Student: What is the starting design, and how does it sit?

Tutor: It is a 73-residue minibinder for the flagellar protein FlgN from Symbiobacterium.

Target: MSATKLLQEMIELTRAQIDHVIAGDVPAILEGAAEQERLLRELEKAPIDAEPAEIRRLHDELRAERNRLNDLLAMESARVDFMLRLLLGNNETKNPGYPSGKGRGGTLLNRRA

Starting binder: MAEFFRNLSELYRRVSRVLEAMASDPDGEDSEENSAQRQEAIRALREAKRLLELREQFNQSQESLDEFFAYIA

Modelled complex:
Amino acid sequence: MSATKLLQEMIELTRAQIDHVIAGDVPAILEGAAEQERLLRELEKAPIDAEPAEIRRLHDELRAERNRLNDLLAMESARVDFMLRLLLGNNETKNPGYPSGKGRGGTLLNRRA
Amino acid sequence: MAEFFRNLSELYRRVSRVLEAMASDPDGEDSEENSAQRQEAIRALREAKRLLELREQFNQSQESLDEFFAYIA
């Protein structure tokens, strides 16, 4: 299968996965993730059947859809984390985790690594 | 495993019932039944959290996609 056809299929699959996350359909989310990985492996072997500009447009569209999916998954993960905090740490109610709170310095703590 | 949660909305509804039961406990120290229900809810949420970490796999595969297209462009 060619690169343009694989990219188009991955775009469509990602859109379907977005719908499955909205519906909360766990088996469909998992099946979609496995299919994405399979299509990615096929893409690495696929003949390049269009000019670089066309390939880039499809890749950009795929990235945009995958970013939307990623945002939805992050929102659901935050909801799960919130419920876990309620169940695990009703003590110190305001901030369940540890207050990292090393002062509010915020000036220069150097974030180079 | 959490094979029994097939839908995230059902999981959240179950967890909400556990939280309501905890709130109506007179002491905060529960019967063994309430403690077991709380632990099962925690376990199910932890399994849902692992499912939702798929976004990390997507980020890693997106980096591979970006590198692949930078190579052919």
């Amino acid at each position: 299968m060619s690169a343009t056809k694989l990219l188009q299929e991955m775009i469509e699959l990602t859109r379907a996965q977005i719908d499955h996350v909205i519906a909360g359909d766990v088996p469909a989310i998992l099946e979609g993730a496995a299919e994405q990985e399979r299509l990615l492996r096929e893409l690495e072997k696929a003949p390049i059947d269009a000019e670089p500009a066309e390939i880039r447009r499809l890749h950009d569209e795929l990235r945009a859809e995958r970013n939307r999916l990623n945002d939805l998954l992050a929102m659901e993960s935050a909801r799960v984390d919130f419920m876990l905090r309620l169940l695990l740490g009703n003590n110190e109610t305001k901030n369940p985790g540890y207050p990292s709170g090393k002062g509010r310095g915020g000036t220069l703590l150097n974030r180079r690594a | 495993m959490a094979e029994f949660f097939r839908n995230l909305s059902e999981l959240y509804r179950r967890v909400s019932r556990v939280l309501e039961a905890m709130a109506s406990d007179p002491d905060g120290e529960d019967s063994e039944e309430n403690s077991a229900q709380r632990q099962e809810a925690i376990r199910a949420l932890r399994e849902a959290k692992r499912l939702l970490e798929l976004r990390e796999q997507f980020n890693q595969s997106q980096e591979s996609l970006d590198e692949f297209f930078a190579y052919i462009a």

Binder residues 6 to 8 hydrogen-bond to the target's backbone from Ala23 to Val26. The binder's first helix lies against the target's Glu76 to Leu87, and its long second helix runs from there past the target's Arg66 to Ile48. All structures and binding effects here are computed, not measured.

Student: What does Arg6→Lys/Tyr12→Trp/Val15→Phe do to the binder?

Tutor: It gives a large predicted loss, with no reliable pose. Tyr12 hydrogen-bonds to the target's Glu76 and, like Val15, touches its Met83. Larger rings may crowd this patch, and tryptophan lacks the hydroxyl.

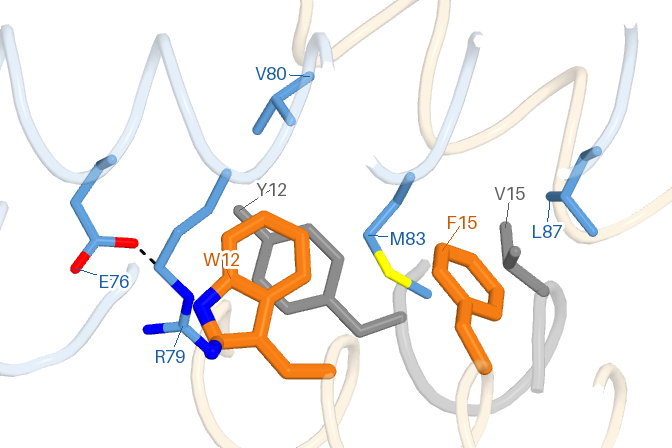
Tyr12→Trp and Val15→Phe by Glu76, Val80 and Met83, with old side chains gray, new ones orange and target residues blue. Here and below, any dashes link polar atoms that lie close in one sampled model; the description keeps to bonds found in a majority of the models.

Student: And Asn34→Glu/Gln57→Glu?

Tutor: That is a predicted gain, and becomes the baseline. Neither position holds a steady contact before or after, so the cause is unclear. Elsewhere, binder Arg55 picks up the target's Ile29, Ala33 and Gln36, while a few other contacts lapse.

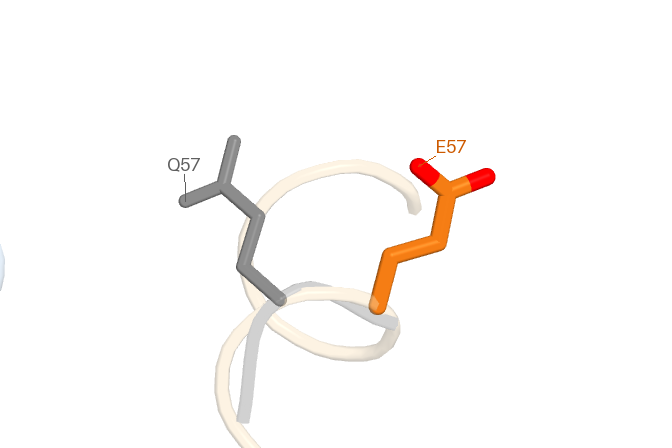
Gln57→Glu, with no target residue near enough to draw.

Student: How about Met22→Tyr/Asp25→Met/Gly28→Glu?

Tutor: A large loss is predicted, and the pose becomes uncertain. Met22 rests on the target's Asn90, while the other two contribute little contact. Replacing glycine might strain the binder's loop.

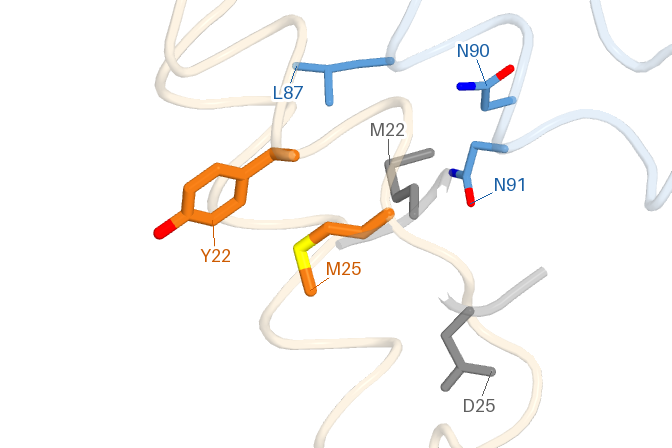
Met22→Tyr and Asp25→Met overlaid on the baseline pose, near the target's Leu87, Asn90 and Asn91.

Student: What about Met22→Tyr/Arg50→Lys/Ser61→Val?

Tutor: The result is a predicted loss. Tyr22 adds a hydrogen bond to the backbone of the target's Asn90, and Val61 reaches its Leu40 and Arg66. However, binder Arg55 gives up its recent contacts, and binder Glu57 nears the target's like-charged Glu37, possibly outweighing those additions.

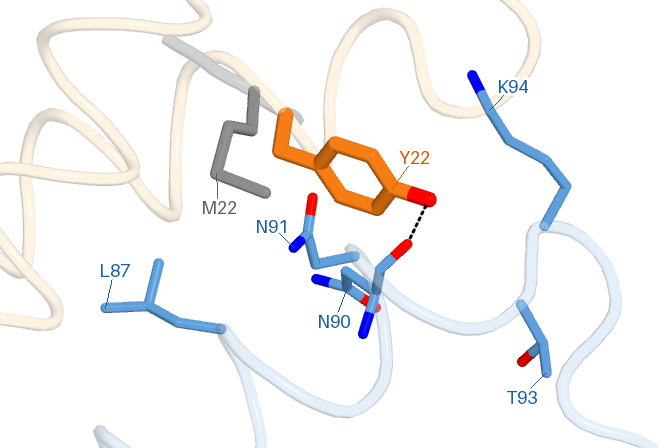
Met22→Tyr near the target's Asn90, Asn91 and Lys94.

Student: And Asp25→Met/Leu54→Phe?

Tutor: This comes out as a predicted loss. Phe54 reaches the target's Ile29, Ala33 and Leu73, which Leu54 does not, but the pose shifts and binder Arg55 loses Ile29, Ala33 and Gln36. The ring may compete for that surface.

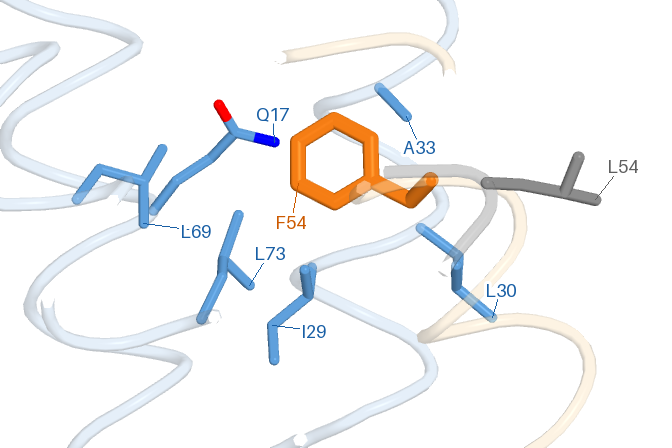
Leu54→Phe by the target's Ile29, Ala33 and Leu73.

Student: What happens with Asn7→Glu/Ser64→Ala?

Tutor: There is a large predicted loss, without a dependable pose. Asn7 hydrogen-bonds to the backbone of the target's Ala23, whereas Ser64 has no steady partner. Glutamate cannot donate a hydrogen bond as an amide can, which may matter here.

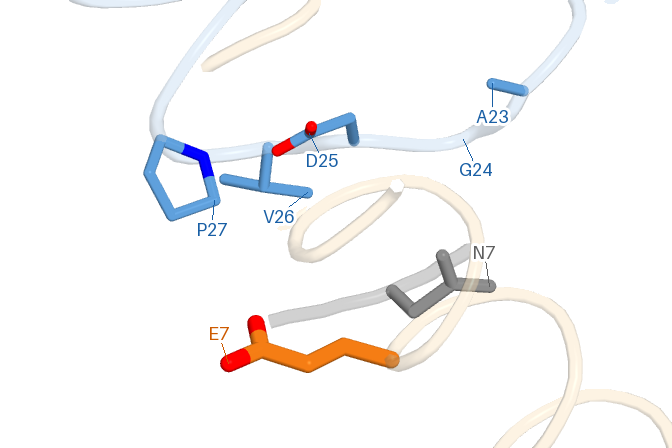
Asn7→Glu overlaid on the baseline pose, beside target residues Ala23 to Pro27.

Student: And Leu8→Ser/Gln60→Ser?

Tutor: The pair brings a large predicted loss. Leu8 nestles against the target's Gly24 and Val26, but Ser8 only grazes its Ala23. The pose shifts and binder residues 6 to 8 lose their backbone hydrogen bonds, suggesting that leucine holds this segment in place.

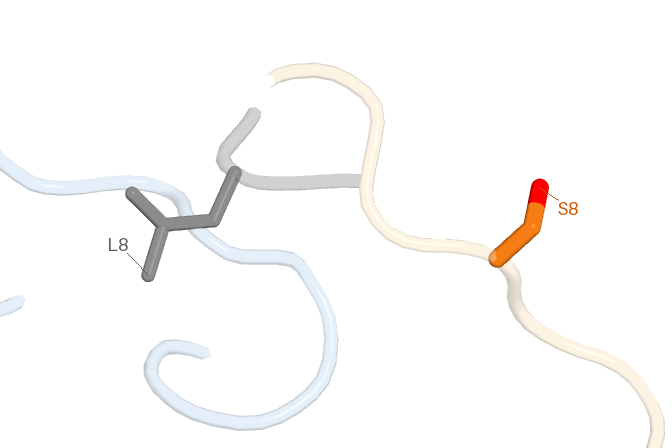
Leu8→Ser, with the old binder overlaid on the new pose and no target residue near enough to draw.

Student: What of Leu45→Val/Glu53→His/Tyr71→Phe?

Tutor: It shows a large predicted loss and no trustworthy pose. Leu45 sits against the target's Val80, Met83 and Leu84, while the other two hardly engage. Valine is shorter and less suited to a helix, so it may underfill this hydrophobic patch.

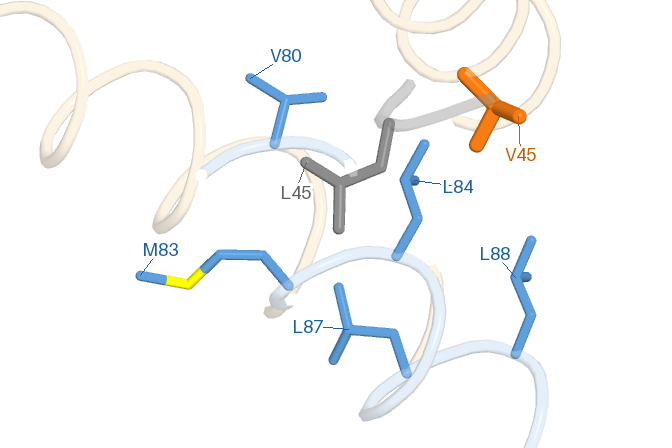
Leu45→Val by the target's Val80, Met83 and Leu84.

Student: How does Ser9→Leu/Gln60→Lys fare?

Tutor: It takes a large predicted loss, leaving the pose unresolved. Ser9 only brushes the target's Ala23, and Gln60 its Asn70, so these contacts explain little.

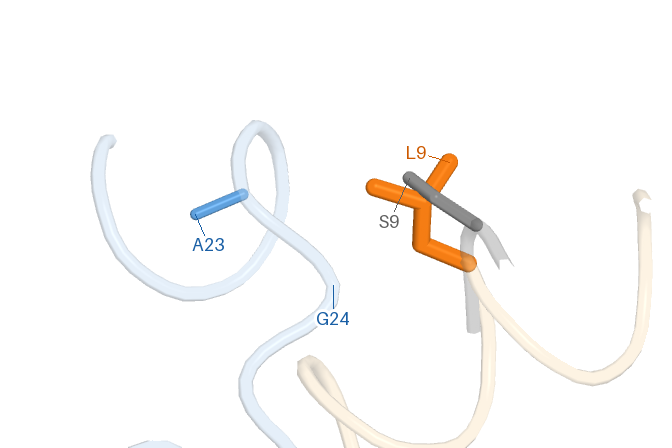
Ser9→Leu overlaid on the baseline pose, near the target's Ala23 and Gly24.

Student: And Leu8→Gln/Pro26→Asp?

Tutor: The prediction is a large loss, with no firm placement. Glutamine puts a polar group where Leu8 meets the target's hydrophobic Val26. Pro26 scarcely reaches the target's Lys94, but may help shape the binder's loop.

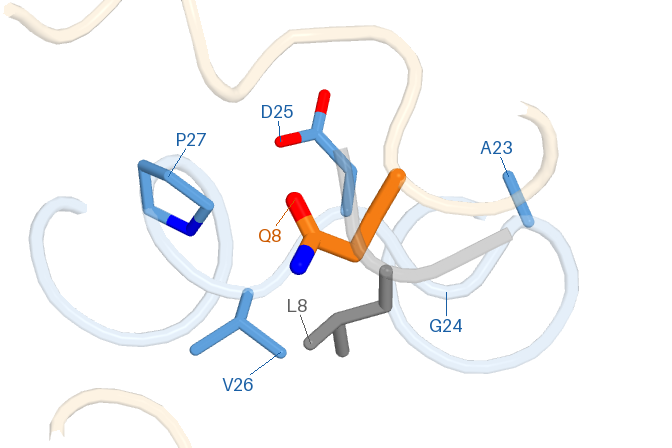
Leu8→Gln beside the target's Gly24 and Val26.

Student: What about Phe4→Ala/Leu8→Thr/Leu51→Ile?

Tutor: A large predicted loss follows, in a different pose. Thr8 keeps none of leucine's contacts, and residue 51 moves from the target's Leu30 to its Ile29. Threonine may be too small and polar to anchor the binder.

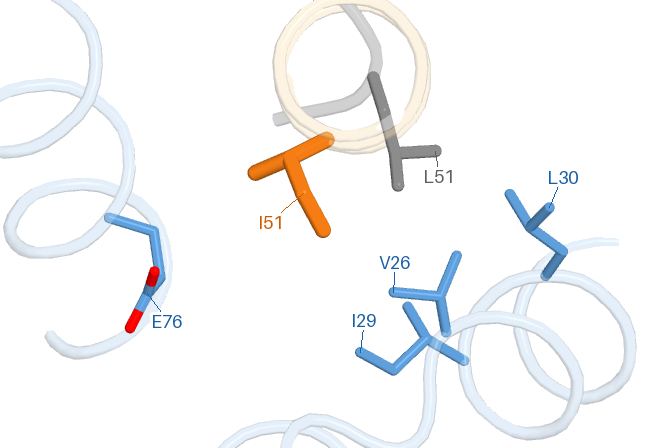
Leu51→Ile near the target's Ile29 and Leu30.

Student: And Glu56→Leu/Asn59→Leu/Gln60→Ala?

Tutor: This design makes a predicted gain and becomes the baseline. Glu56 touches only the target's Leu73, whereas Leu56 also covers its Asn70 and Ala74. Leu59 trades asparagine's hydrogen bonds with the target's Arg66 for packing against Arg66, Leu69 and Asn70. Ala60 makes no steady contact. Leucines plausibly suit this partly hydrophobic stretch, though no substitution is isolated.

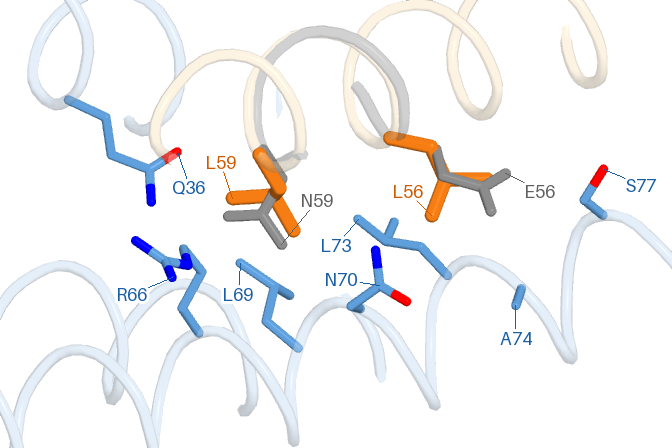
Asn59→Leu and Glu56→Leu along the target's Arg66, Leu69, Asn70, Leu73 and Ala74.

Student: What does Gln39→Arg/Leu54→Phe/Glu57→Arg do?

Tutor: It produces a large predicted loss. From positions without steady contacts, Phe54 reaches the target's Gln17, Ile29, Ala33 and Leu73, and Arg57 forms a salt bridge with its Glu37. But the binder sits differently, so these contacts may come at the expense of the overall fit.

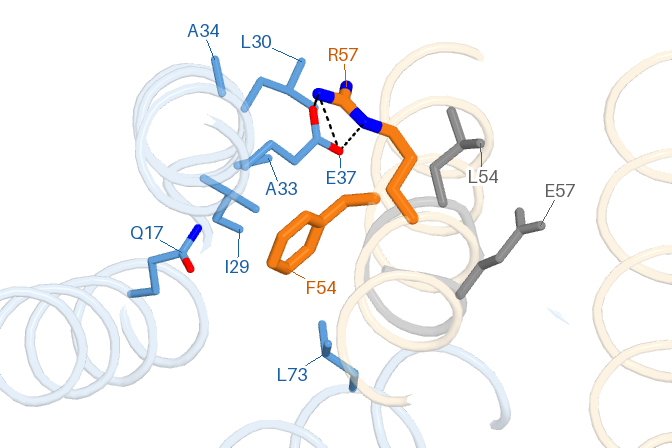
Leu54→Phe and Glu57→Arg near the target's Ile29, Ala33, Glu37 and Leu73.

Student: And Leu8→Glu/Tyr12→Arg/Ala23→Ser?

Tutor: Here the predicted loss is large, and the pose changes. Glu8 leaves the target's Gly24 and Val26 to hydrogen-bond with its Ser77, while Arg12 retains none of tyrosine's contacts. Charged side chains probably suit neither of these packing sites.

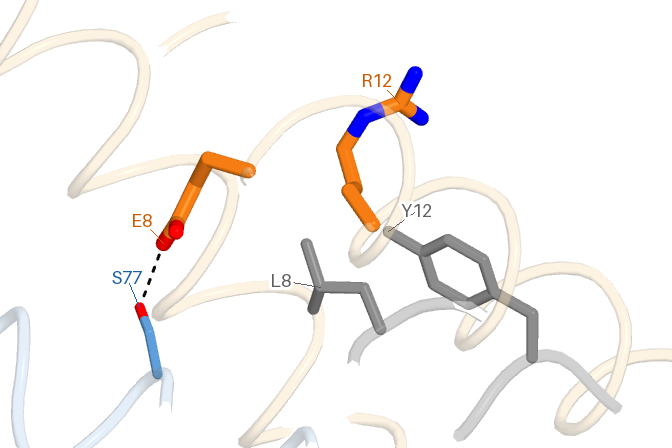
Tyr12→Arg and Leu8→Glu near the target's Ser77, with the old binder overlaid on the new pose.

Student: How about Phe5→Trp/Leu56→Val?

Tutor: That means a large predicted loss. Trp5 still touches the target's Val26, but Val56 loses its hold on the target's Asn70, Leu73 and Ala74. Position 56 seems to need reach as well as hydrophobicity, though tryptophan may share the blame.

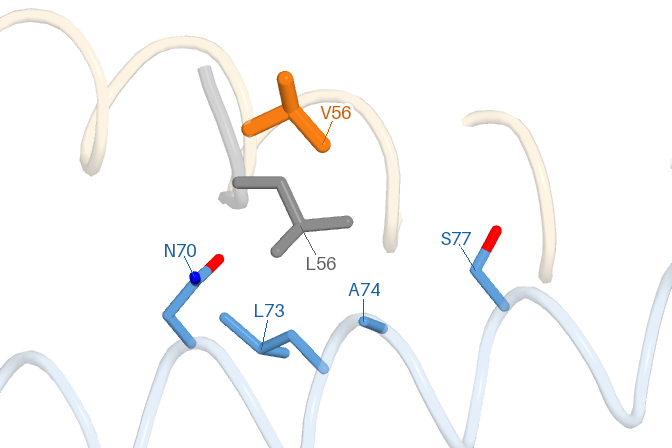
Leu56→Val by the target's Asn70, Leu73 and Ala74.

Student: And Leu8→Thr/Asp30→Leu/Leu59→Phe?

Tutor: Together they cause a large predicted loss and another pose. Thr8 again has no steady contact, Leu30 forfeits aspartate's salt bridge with the target's Lys94, and Phe59 only skims the target's Asn70, leaving its Arg66 and Leu69. Any of these could contribute.

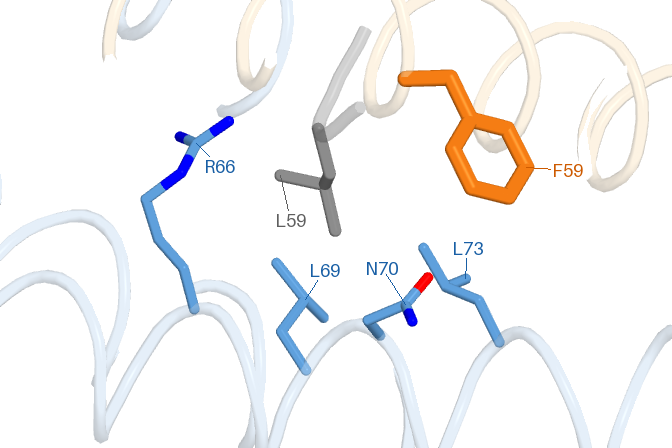
Leu59→Phe near the target's Arg66, Leu69 and Asn70.

Student: What about Ala23→Glu/Gly28→Glu/Asp66→Asn?

Tutor: The outcome is a large predicted loss, with the binder repositioned. Asp66 hydrogen-bonds to the target's His59 and forms a salt bridge with its Arg66, whereas neutral Asn66 merely grazes its Arg63. This basic patch probably favors a negative charge, although both new glutamates, which lack steady contacts, could also matter.

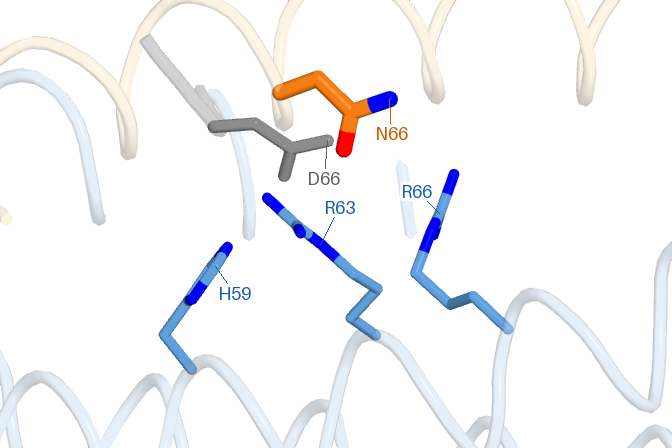
Asp66→Asn by the target's His59, Arg63 and Arg66.

Student: Which design is best overall?

Tutor: The one carrying Asn34→Glu/Glu56→Leu/Gln57→Glu/Asn59→Leu/Gln60→Ala. It is a large predicted gain over the start, with a confidently modelled interface.

Final binder: MAEFFRNLSELYRRVSRVLEAMASDPDGEDSEEESAQRQEAIRALREAKRLLELRLEFLASQESLDEFFAYIA

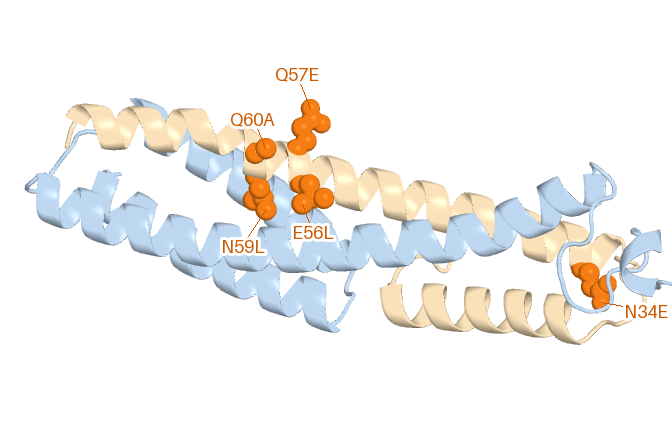
The final complex, with the target pale blue, the binder pale orange and side chains that differ from the start as orange spheres.

Student: So what does this target want from a binder?

Tutor: The predictions favor hydrophobic packing along its helices, with polar anchors. That means binder Leu8 against the target's Gly24 and Val26, Tyr12 and Leu45 on its Val80 and Met83, and Leu56 and Leu59 along its Arg66 to Ala74 stretch. They also favor keeping binder Asn7 for backbone hydrogen bonding and a negative charge at binder position 66.

They disfavor polar residues at binder position 8, valine at 45 or 56, tryptophan or arginine at 12, and phenylalanine at 54 or 59. Since substitutions always come in groups, each preference is an inference. Extra contacts are not enough either: the predictions favor those that preserve the existing pose.